# Reshaping a nanobody's loops against FliJ

A helix gives a binder little to hold. Its backbone hydrogen bonds are mostly spoken for, and its polar side chains are already comfortable in water, so a partner must pay for each one it buries. That is the problem posed by the flagellar protein FliJ from *Aquisalimonas*, a helical target rich in arginine, glutamate and glutamine.

Target sequence: MSRLKRLQTVEGVMGDKADRAAREFGRVQEQLQQEQQRLEQLQQFRAEYQGRLTGDASEPMDAFRLRDFNAFILRIDAAIEQQRGQIREVEQKLERARAQWNEERTRADALGKVVDQERQTEARREQKREQSQADELAARMFAHRRNRP

Starting nanobody: QVQLQESGGGLVQAGGSLRLSCATSTHPFSRYAVAWFRQAPGKEREFVAVLSGSGSRTDYANSVKNRFTISRDNAKNTVYLQMNSLKPEDTAVYYCAALRGNYILYQEGLYPNWGQGTQVTVSS

Predicted structure:
Amino acid sequence: MSRLKRLQTVEGVMGDKADRAAREFGRVQEQLQQEQQRLEQLQQFRAEYQGRLTGDASEPMDAFRLRDFNAFILRIDAAIEQQRGQIREVEQKLERARAQWNEERTRADALGKVVDQERQTEARREQKREQSQADELAARMFAHRRNRP
Amino acid sequence: QVQLQESGGGLVQAGGSLRLSCATSTHPFSRYAVAWFRQAPGKEREFVAVLSGSGSRTDYANSVKNRFTISRDNAKNTVYLQMNSLKPEDTAVYYCAALRGNYILYQEGLYPNWGQGTQVTVSS
Repeated sequence: MSRLKRLQTVEGVMGDKADRAAREFGRVQEQLQQEQQRLEQLQQFRAEYQGRLTGDASEPMDAFRLRDFNAFILRIDAAIEQQRGQIREVEQKLERARAQWNEERTRADALGKVVDQERQTEARREQKREQSQADELAARMFAHRRNRP
Repeated sequence: QVQLQESGGGLVQAGGSLRLSCATSTHPFSRYAVAWFRQAPGKEREFVAVLSGSGSRTDYANSVKNRFTISRDNAKNTVYLQMNSLKPEDTAVYYCAALRGNYILYQEGLYPNWGQGTQVTVSS
């Protein structure tokens, strides 16, 4: 197996690795978008729930209702903080996936240059062999003509 | 106090289907957001699906999208979870939960009303 064929085989494997890394990066991007949407829905829920306290002047809030209302607001705020933590974790995962994709793409690009250089070297070697064969043939033909009677 | 009752669980082969029901006799579901959660052995309870109080909005966990469908029949005061193309990893106890209002919420801690759960087992 020639060096060029061996390098082309490795080039294919590296290309596959780069493709898988790109797909993982895309998957994590989608995950982040979903987690951000969930945070927005929690924030909207909190705003609507708090608006019920401030917007209903016809029913004054007694101490038991206010205590229950405030307790539930605290639960919503805890859920928001938990969701923010989840977003931070997915953001870290995204940065790792981006780094992995960049690394695999850089390796694939570098190998492609090595393959290109080897292809050029093989082409030059073939060109030299063809010229040498043509020169040898011409020399034999010339020497044969001179030795004729 | 809302009392919820799940039904429809059981044993099914991979690739099969089940329909879970969540019903109440004490309150009309027409003003309640209803969500399904599941808990596999040794794992934390996880979100599966949710239907807003008006019924106009739904959402699903990524692992069940395009396979599970949540719906409501107001005449029967029942919410359904249609589970198609079941996989062994869907094996879990499934719980329904309800919260009054027209919301889409994913966090189990925000739901005050829960059923007892129904077992779903998917064999390979």

All structures and binding effects here are computed, not measured. A script chooses the replacements, and each candidate is compared with the parent, the best design so far. Numbering runs sequentially along each chain and follows no antibody scheme. Replaced residues always belong to the nanobody and lie in its third binding loop, CDR3, unless noted.

## Tyrosine 103 to glutamate, leucine 105 to tyrosine, tyrosine 106 to aspartate, leucine 110 to phenylalanine

Q: The starting nanobody has no reliable placement on FliJ, so its contacts are unknown. What comes of adding acids and relocating aromatic rings?

A: The candidate scores below the parent. Its placement is also uncertain, leaving no contacts to explain why.

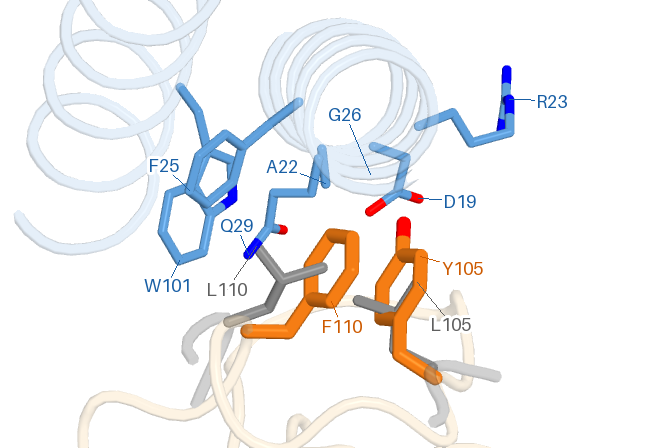
Leucine 110 to phenylalanine and leucine 105 to tyrosine near target Phe25 and Trp101, with the parent overlaid on the new pose (old side chains gray, new orange, target blue). Each close-up shows one of several predicted models, with close polar atoms joined by dashes; the discussion ignores those that don't recur across predictions.

## Tyrosine 103 to phenylalanine, tyrosine 106 to leucine, glutamine 107 to glycine, leucine 110 to arginine

Q: With no known contacts to go on, how does a more flexible, more positively charged loop fare?

A: It underperforms in silico and finds no dependable pose. The starting design remains the parent.

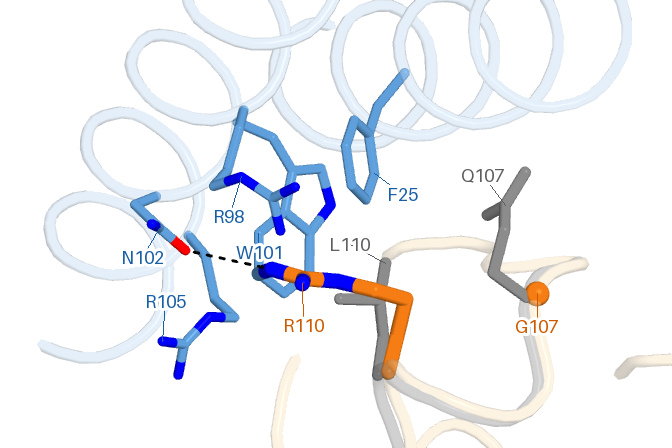
Leucine 110 to arginine and glutamine 107 to glycine near target Phe25 and Trp101, with the parent overlaid on the new pose.

## Tyrosine 106 to arginine

Q: Tyr106 has no established partner. What if this ring alone becomes a long, charged chain?

A: The predicted effect is positive, and Arg106 is carried forward. The nanobody now has a defined pose, with Arg106 against target Arg38. Their like charges should repel, so any local benefit probably comes from side-chain packing.

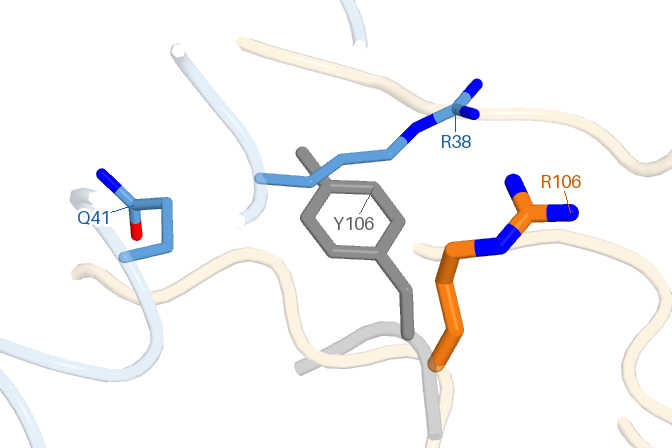
Tyrosine 106 to arginine beside target Arg38 and Gln41.

## Leucine 110 to valine

Q: Leu110 nestles among target Phe45, Phe72, Arg75 and Ile76. How does a smaller hydrophobic residue do?

A: It comes out far behind in the prediction, and the pose becomes uncertain. Valine is shorter and branches nearer the backbone, so it may not reach into this largely nonpolar patch.

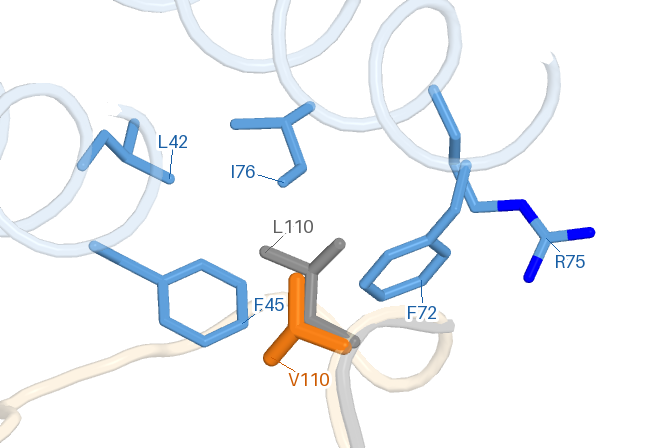
Leucine 110 to valine, overlaid on the parent's pose near target Phe45, Phe72 and Ile76.

## Leucine 105 to serine

Q: Leu105 rests on target Gln41, Leu42 and Phe45. What does a small polar side chain do here?

A: The candidate scores about level with the parent and is not kept. Ser105 makes no lasting contact, and the nanobody sits differently, so the tie says little about leucine's role in the parent's pose.

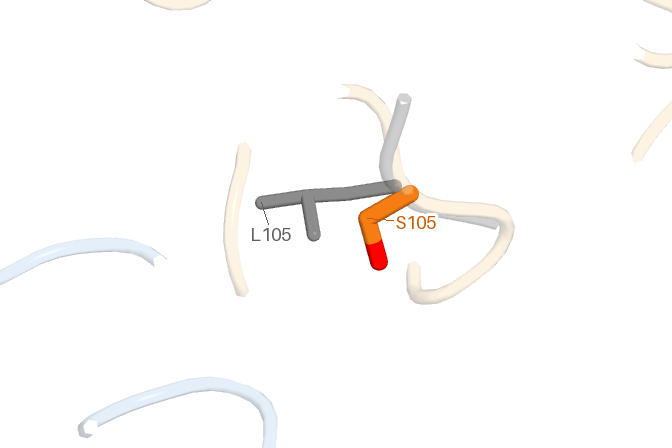
Leucine 105 to serine, with the parent overlaid on the new pose and no target residue near enough to draw.

## Arginine 57 to tyrosine, leucine 99 to lysine, glycine 109 to serine, leucine 110 to phenylalanine

Q: Arg57, in CDR2, grazes target Gln41, and Leu99 meets target Phe45. The Gly109 backbone hydrogen-bonds to target Arg75, while Leu110 occupies the nonpolar patch. What happens when all four change?

A: The predicted effect is strongly negative, with no trustworthy pose. A charge beside Phe45 or crowding at position 110 could be responsible, but neither is tested alone.

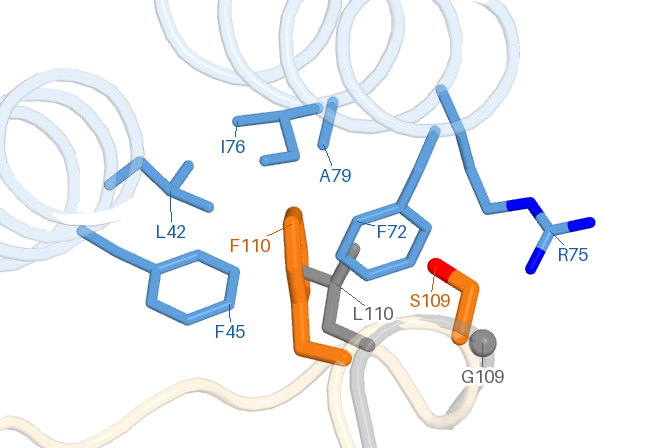
Leucine 110 to phenylalanine and glycine 109 to serine, overlaid on the parent's pose near target Phe72 and Arg75.

## Tyrosine 103 to glutamate, isoleucine 104 to glycine, leucine 105 to tryptophan, leucine 110 to valine

Q: Tyr103 touches target Phe45 and hydrogen-bonds to Glu48, Ile104 holds target Gln41, and both leucines reach target Phe45. How does this remodelled stretch compare?

A: It scores far below the parent and cannot be placed reliably. Val110 is already costly alone, and Glu103 may add repulsion from target Glu48.

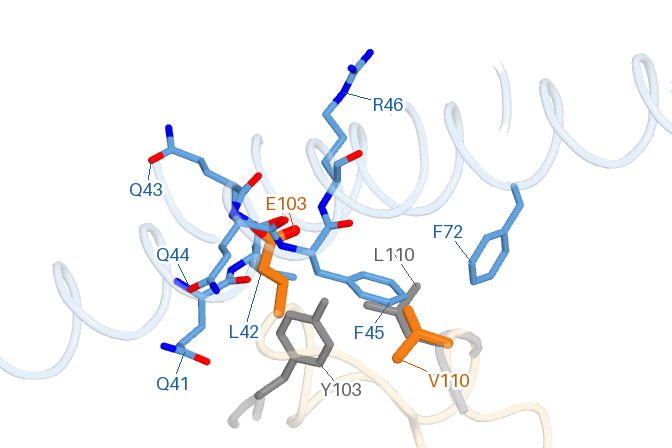
Leucine 110 to valine and tyrosine 103 to glutamate, overlaid on the parent's pose near target Phe45 and Phe72.

## Arginine 57 to glutamine, aspartate 59 to glutamate, leucine 105 to arginine, leucine 110 to methionine

Q: In CDR2, Arg57 brushes target Gln41 and Asp59 forms a salt bridge with target Arg38. The leucines cover nonpolar surface around target Phe45. What does this combination do?

A: It is inferior by the score, and its pose is unresolved. Arg105 would bring charge to an oily surface, a plausible cost that cannot be separated from the other replacements.

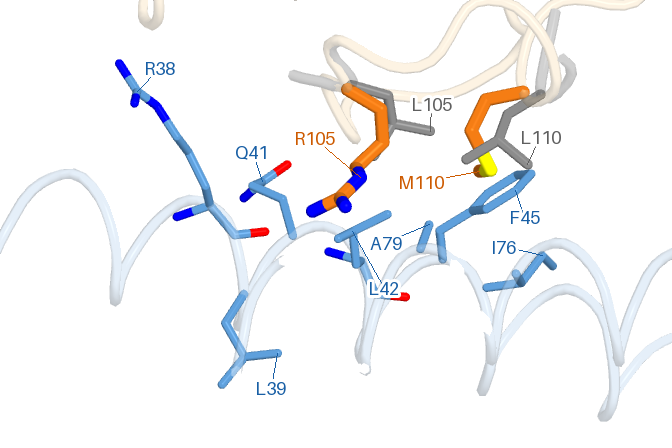
Leucine 110 to methionine and leucine 105 to arginine, overlaid on the parent's pose near target Leu42, Phe45 and Ile76.

## Glycine 109 to tyrosine

Q: Gly109 offers only its backbone hydrogen bond to target Arg75. What follows from adding a large side chain?

A: The candidate outperforms the parent in silico and takes its place. Tyr109 keeps the backbone bond, lies against target Ala79 and hydrogen-bonds to target Gln82. This wider coverage probably explains the gain, even though Leu110 loses touch with target Phe45.

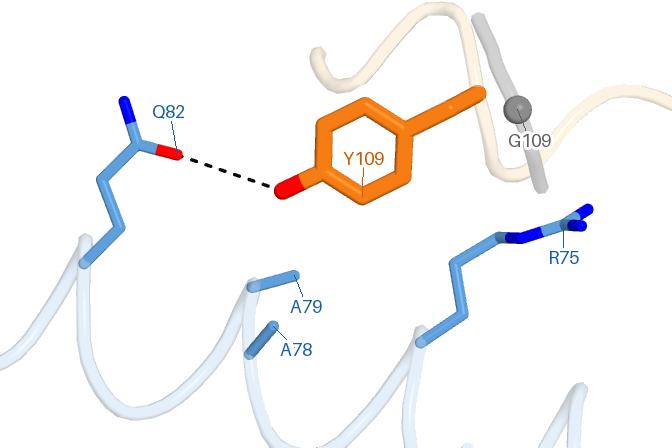
Glycine 109 to tyrosine beside target Arg75, Ala79 and Gln82.

## Tyrosine 103 to valine

Q: Tyr103 now lies across target Gln44, Phe45 and Glu48, hydrogen-bonding to the glutamate. How does a compact hydrophobic residue compare?

A: Valine comes out ahead in the prediction and is kept. It retains the Gln44 and Phe45 packing but gives up Glu48. Elsewhere, binder Arg57 settles against target Gln41, the Asn102 backbone bonds to target Gln44, and Arg100 approaches the like-charged target Arg52. The smaller residue may let the loops seat more closely, outweighing a lost hydrogen bond.

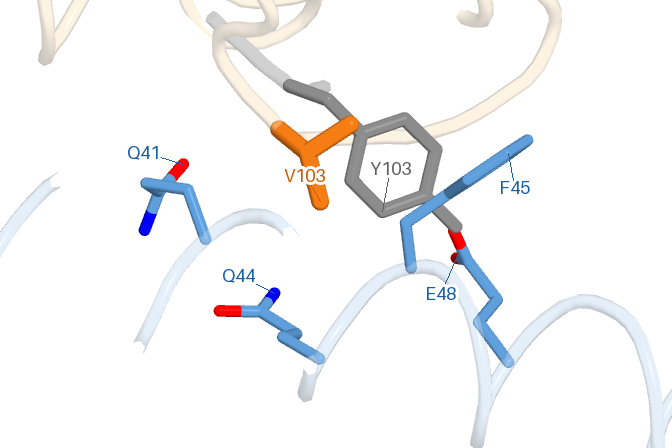
Tyrosine 103 to valine beside target Gln44, Phe45 and Glu48.

## Leucine 99 to tryptophan

Q: Leu99 leans on target Phe45. What if a broad aromatic ring takes its place?

A: The candidate underperforms badly in silico and has no clear pose. Aromatic rings can pair well, but tryptophan is probably too bulky for this space.

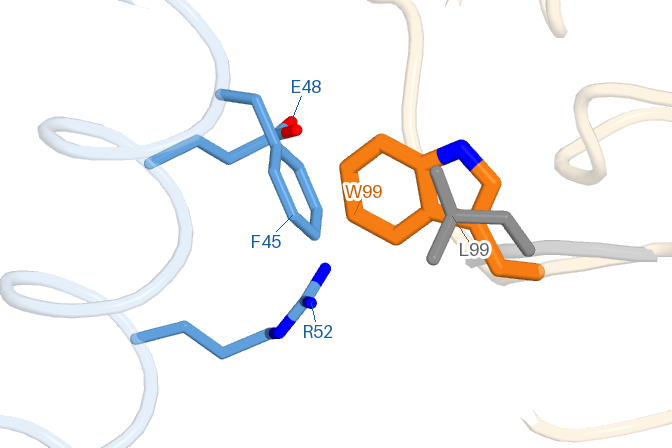
Leucine 99 to tryptophan, overlaid on the parent's pose near target Phe45, Glu48 and Arg52.

## Isoleucine 104 to valine, arginine 106 to isoleucine, tyrosine 109 to glutamate, proline 112 to glutamate

Q: Ile104 meets target Gln41, Arg106 adjoins target Arg38, and Tyr109 spans target Arg75, Ala79 and Gln82. Pro112 has no regular partner. How does a more acidic loop fare?

A: It scores above the parent, and all four replacements carry forward. Val104 preserves the packing and backbone bond with Gln41. Ile106 rests on Arg38 without the like charge, and the backbone of framework Tyr60 gains a hydrogen bond to that arginine. Glu112 forms a salt bridge with Arg75, while Glu109 only skims the tyrosine's former partners. Better charge matching is a likely reason, though no single replacement can claim the credit.

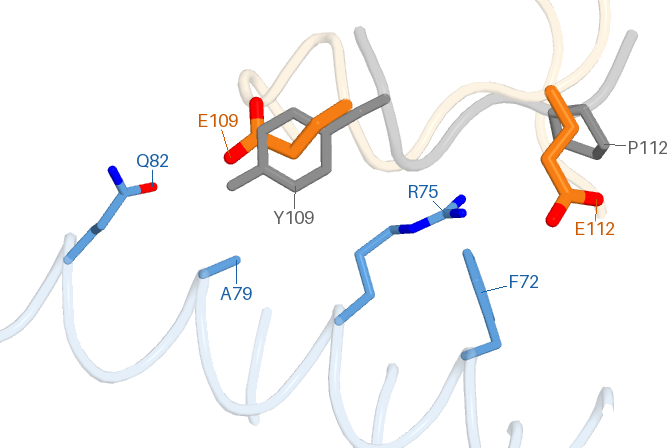
Tyrosine 109 to glutamate and proline 112 to glutamate near target Arg75, Ala79 and Gln82.

## Leucine 99 to tyrosine, arginine 100 to valine, glutamate 109 to methionine, leucine 110 to alanine

Q: Leu99 touches target Phe45, and Arg100 lies along target Arg52, bonding to it through the backbone. Glu109 makes glancing contacts, and Leu110 meets target Phe72, Arg75 and Ile76. What does replacing them do?

A: The result is far inferior by the score, with no settled placement. Enlarging residue 99 and shrinking residue 110 each hurt in isolation, so both are suspects.

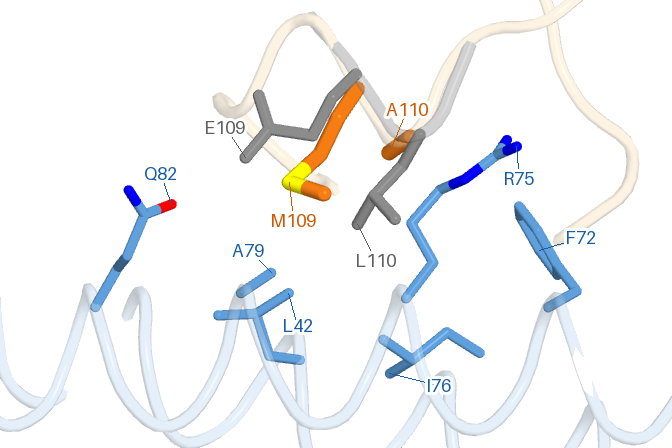
Leucine 110 to alanine and glutamate 109 to methionine, overlaid on the parent's pose near target Phe72, Arg75 and Ile76.

## Aspartate 59 to serine, leucine 99 to isoleucine, glycine 101 to leucine, isoleucine 106 to alanine

Q: Asp59 of CDR2 and Ile106 both engage target Arg38. Leu99 meets target Phe45, and Gly101 just reaches target Glu48 and Arg52. Where does this candidate land?

A: It falls far behind in the prediction, and its pose is uncertain. Removing both the salt bridge and the packing at Arg38 may matter, although the other replacements could contribute.

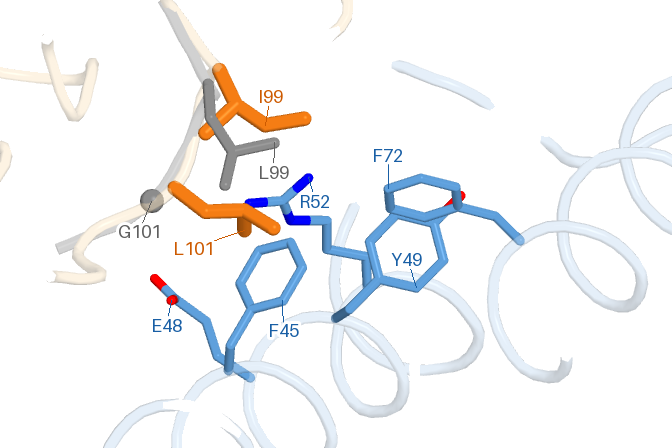
Glycine 101 to leucine and leucine 99 to isoleucine, overlaid on the parent's pose near target Phe45, Glu48 and Arg52.

## Leucine 99 to proline, arginine 100 to lysine, asparagine 102 to histidine, valine 104 to tryptophan

Q: Leu99 contacts target Phe45, while Arg100, Asn102 and Val104 make backbone hydrogen bonds to target Arg52, Glu48 and Gln41, respectively. What do new side chains do here?

A: The predicted effect is large and negative. Residues 99, 100 and 102 disengage, and Val103 leaves target Gln44. Trp104 still touches Gln41 but lacks the backbone bond, while Gln107 picks up target Ala79. Proline's rigidity or tryptophan's bulk may distort the loop.

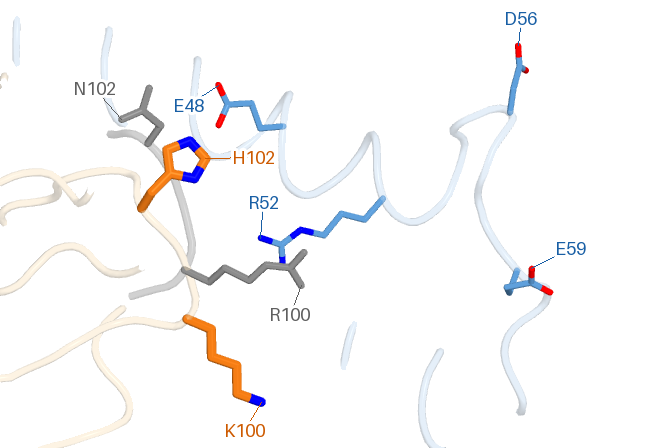
Arginine 100 to lysine and asparagine 102 to histidine near target Glu48 and Arg52.

## Leucine 105 to alanine

Q: Leu105 still covers target Gln41, Leu42 and Phe45. What if it is trimmed to a methyl group?

A: The candidate scores far below the parent and has no reliable pose, suggesting that this arrangement depends on leucine's packing. Serine's earlier tie involves another parent and a different pose, which may have offset the same loss.

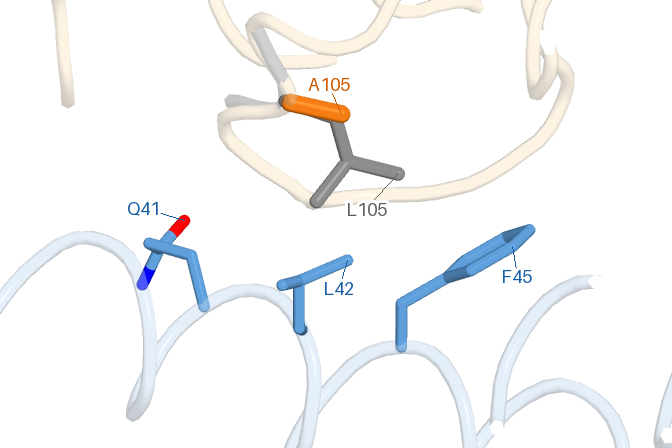
Leucine 105 to alanine, overlaid on the parent's pose near target Gln41, Leu42 and Phe45.

## Glycine 101 to glutamine

Q: Gly101 lightly brushes target Glu48 and Arg52. How does a long polar side chain fare?

A: It underperforms in silico. Gln101 reaches target Phe45, but Asn102 loses its backbone bond to Glu48, and the charge of Arg100 moves away from Arg52. Glycine may permit a loop shape that glutamine disturbs.

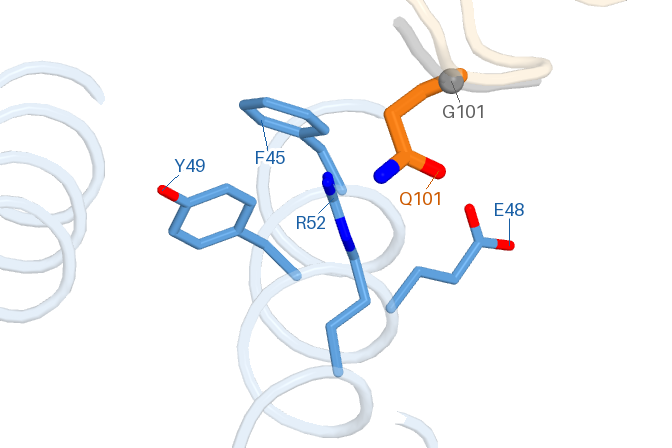
Glycine 101 to glutamine near target Phe45, Glu48 and Arg52.

## Arginine 100 to tyrosine

Q: Arg100 packs against target Arg52 and makes a backbone bond to it, despite their like charges. What does a neutral ring change?

A: The prediction is essentially unchanged, and the parent stays. Tyr100 keeps both interactions without the repulsion, but Asn102 loses its backbone bond to target Glu48. These effects may cancel.

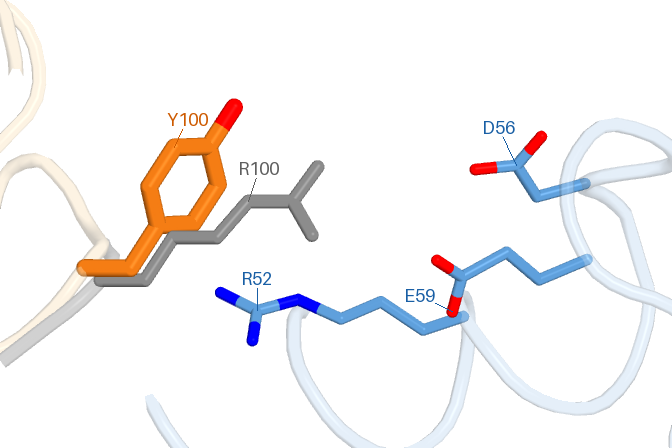
Arginine 100 to tyrosine near target Arg52, Asp56 and Glu59.

## The resulting design

The best design overall combines tyrosine 103 to valine, isoleucine 104 to valine, tyrosine 106 to isoleucine, glycine 109 to glutamate and proline 112 to glutamate. It scores far above the start, and its interface is predicted with confidence.

Final sequence: QVQLQESGGGLVQAGGSLRLSCATSTHPFSRYAVAWFRQAPGKEREFVAVLSGSGSRTDYANSVKNRFTISRDNAKNTVYLQMNSLKPEDTAVYYCAALRGNVVLIQEELYENWGQGTQVTVSS

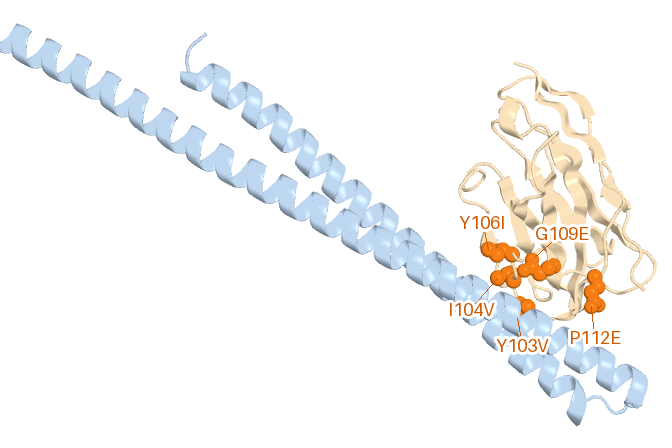
The whole final complex, with FliJ pale blue, the nanobody pale orange and side chains that differ from the start as orange spheres.

## What FliJ wants from a binder

The predictions favor a closely fitted hydrophobic center: binder Leu99 and Leu105 on target Phe45, and Leu110 against target Phe72, Arg75 and Ile76. Beside them, compact Val103 is preferred to tyrosine.

Around that center, they favor acids facing the target's arginines, with Asp59 at Arg38 and Glu112 at Arg75, plus uncharged packing from Ile106, although these contributions are never isolated. They also favor a loop that keeps Gly101 and makes backbone hydrogen bonds to target Gln41, Glu48 and Arg52. Binder position 100 accepts arginine or tyrosine, and position 109 gains from tyrosine but also accommodates glutamate in combination.

In this pose, the predictions argue against shortening Leu105 or Leu110, putting a bulky ring at position 99, or adding a contact at the expense of the loop's backbone bonds.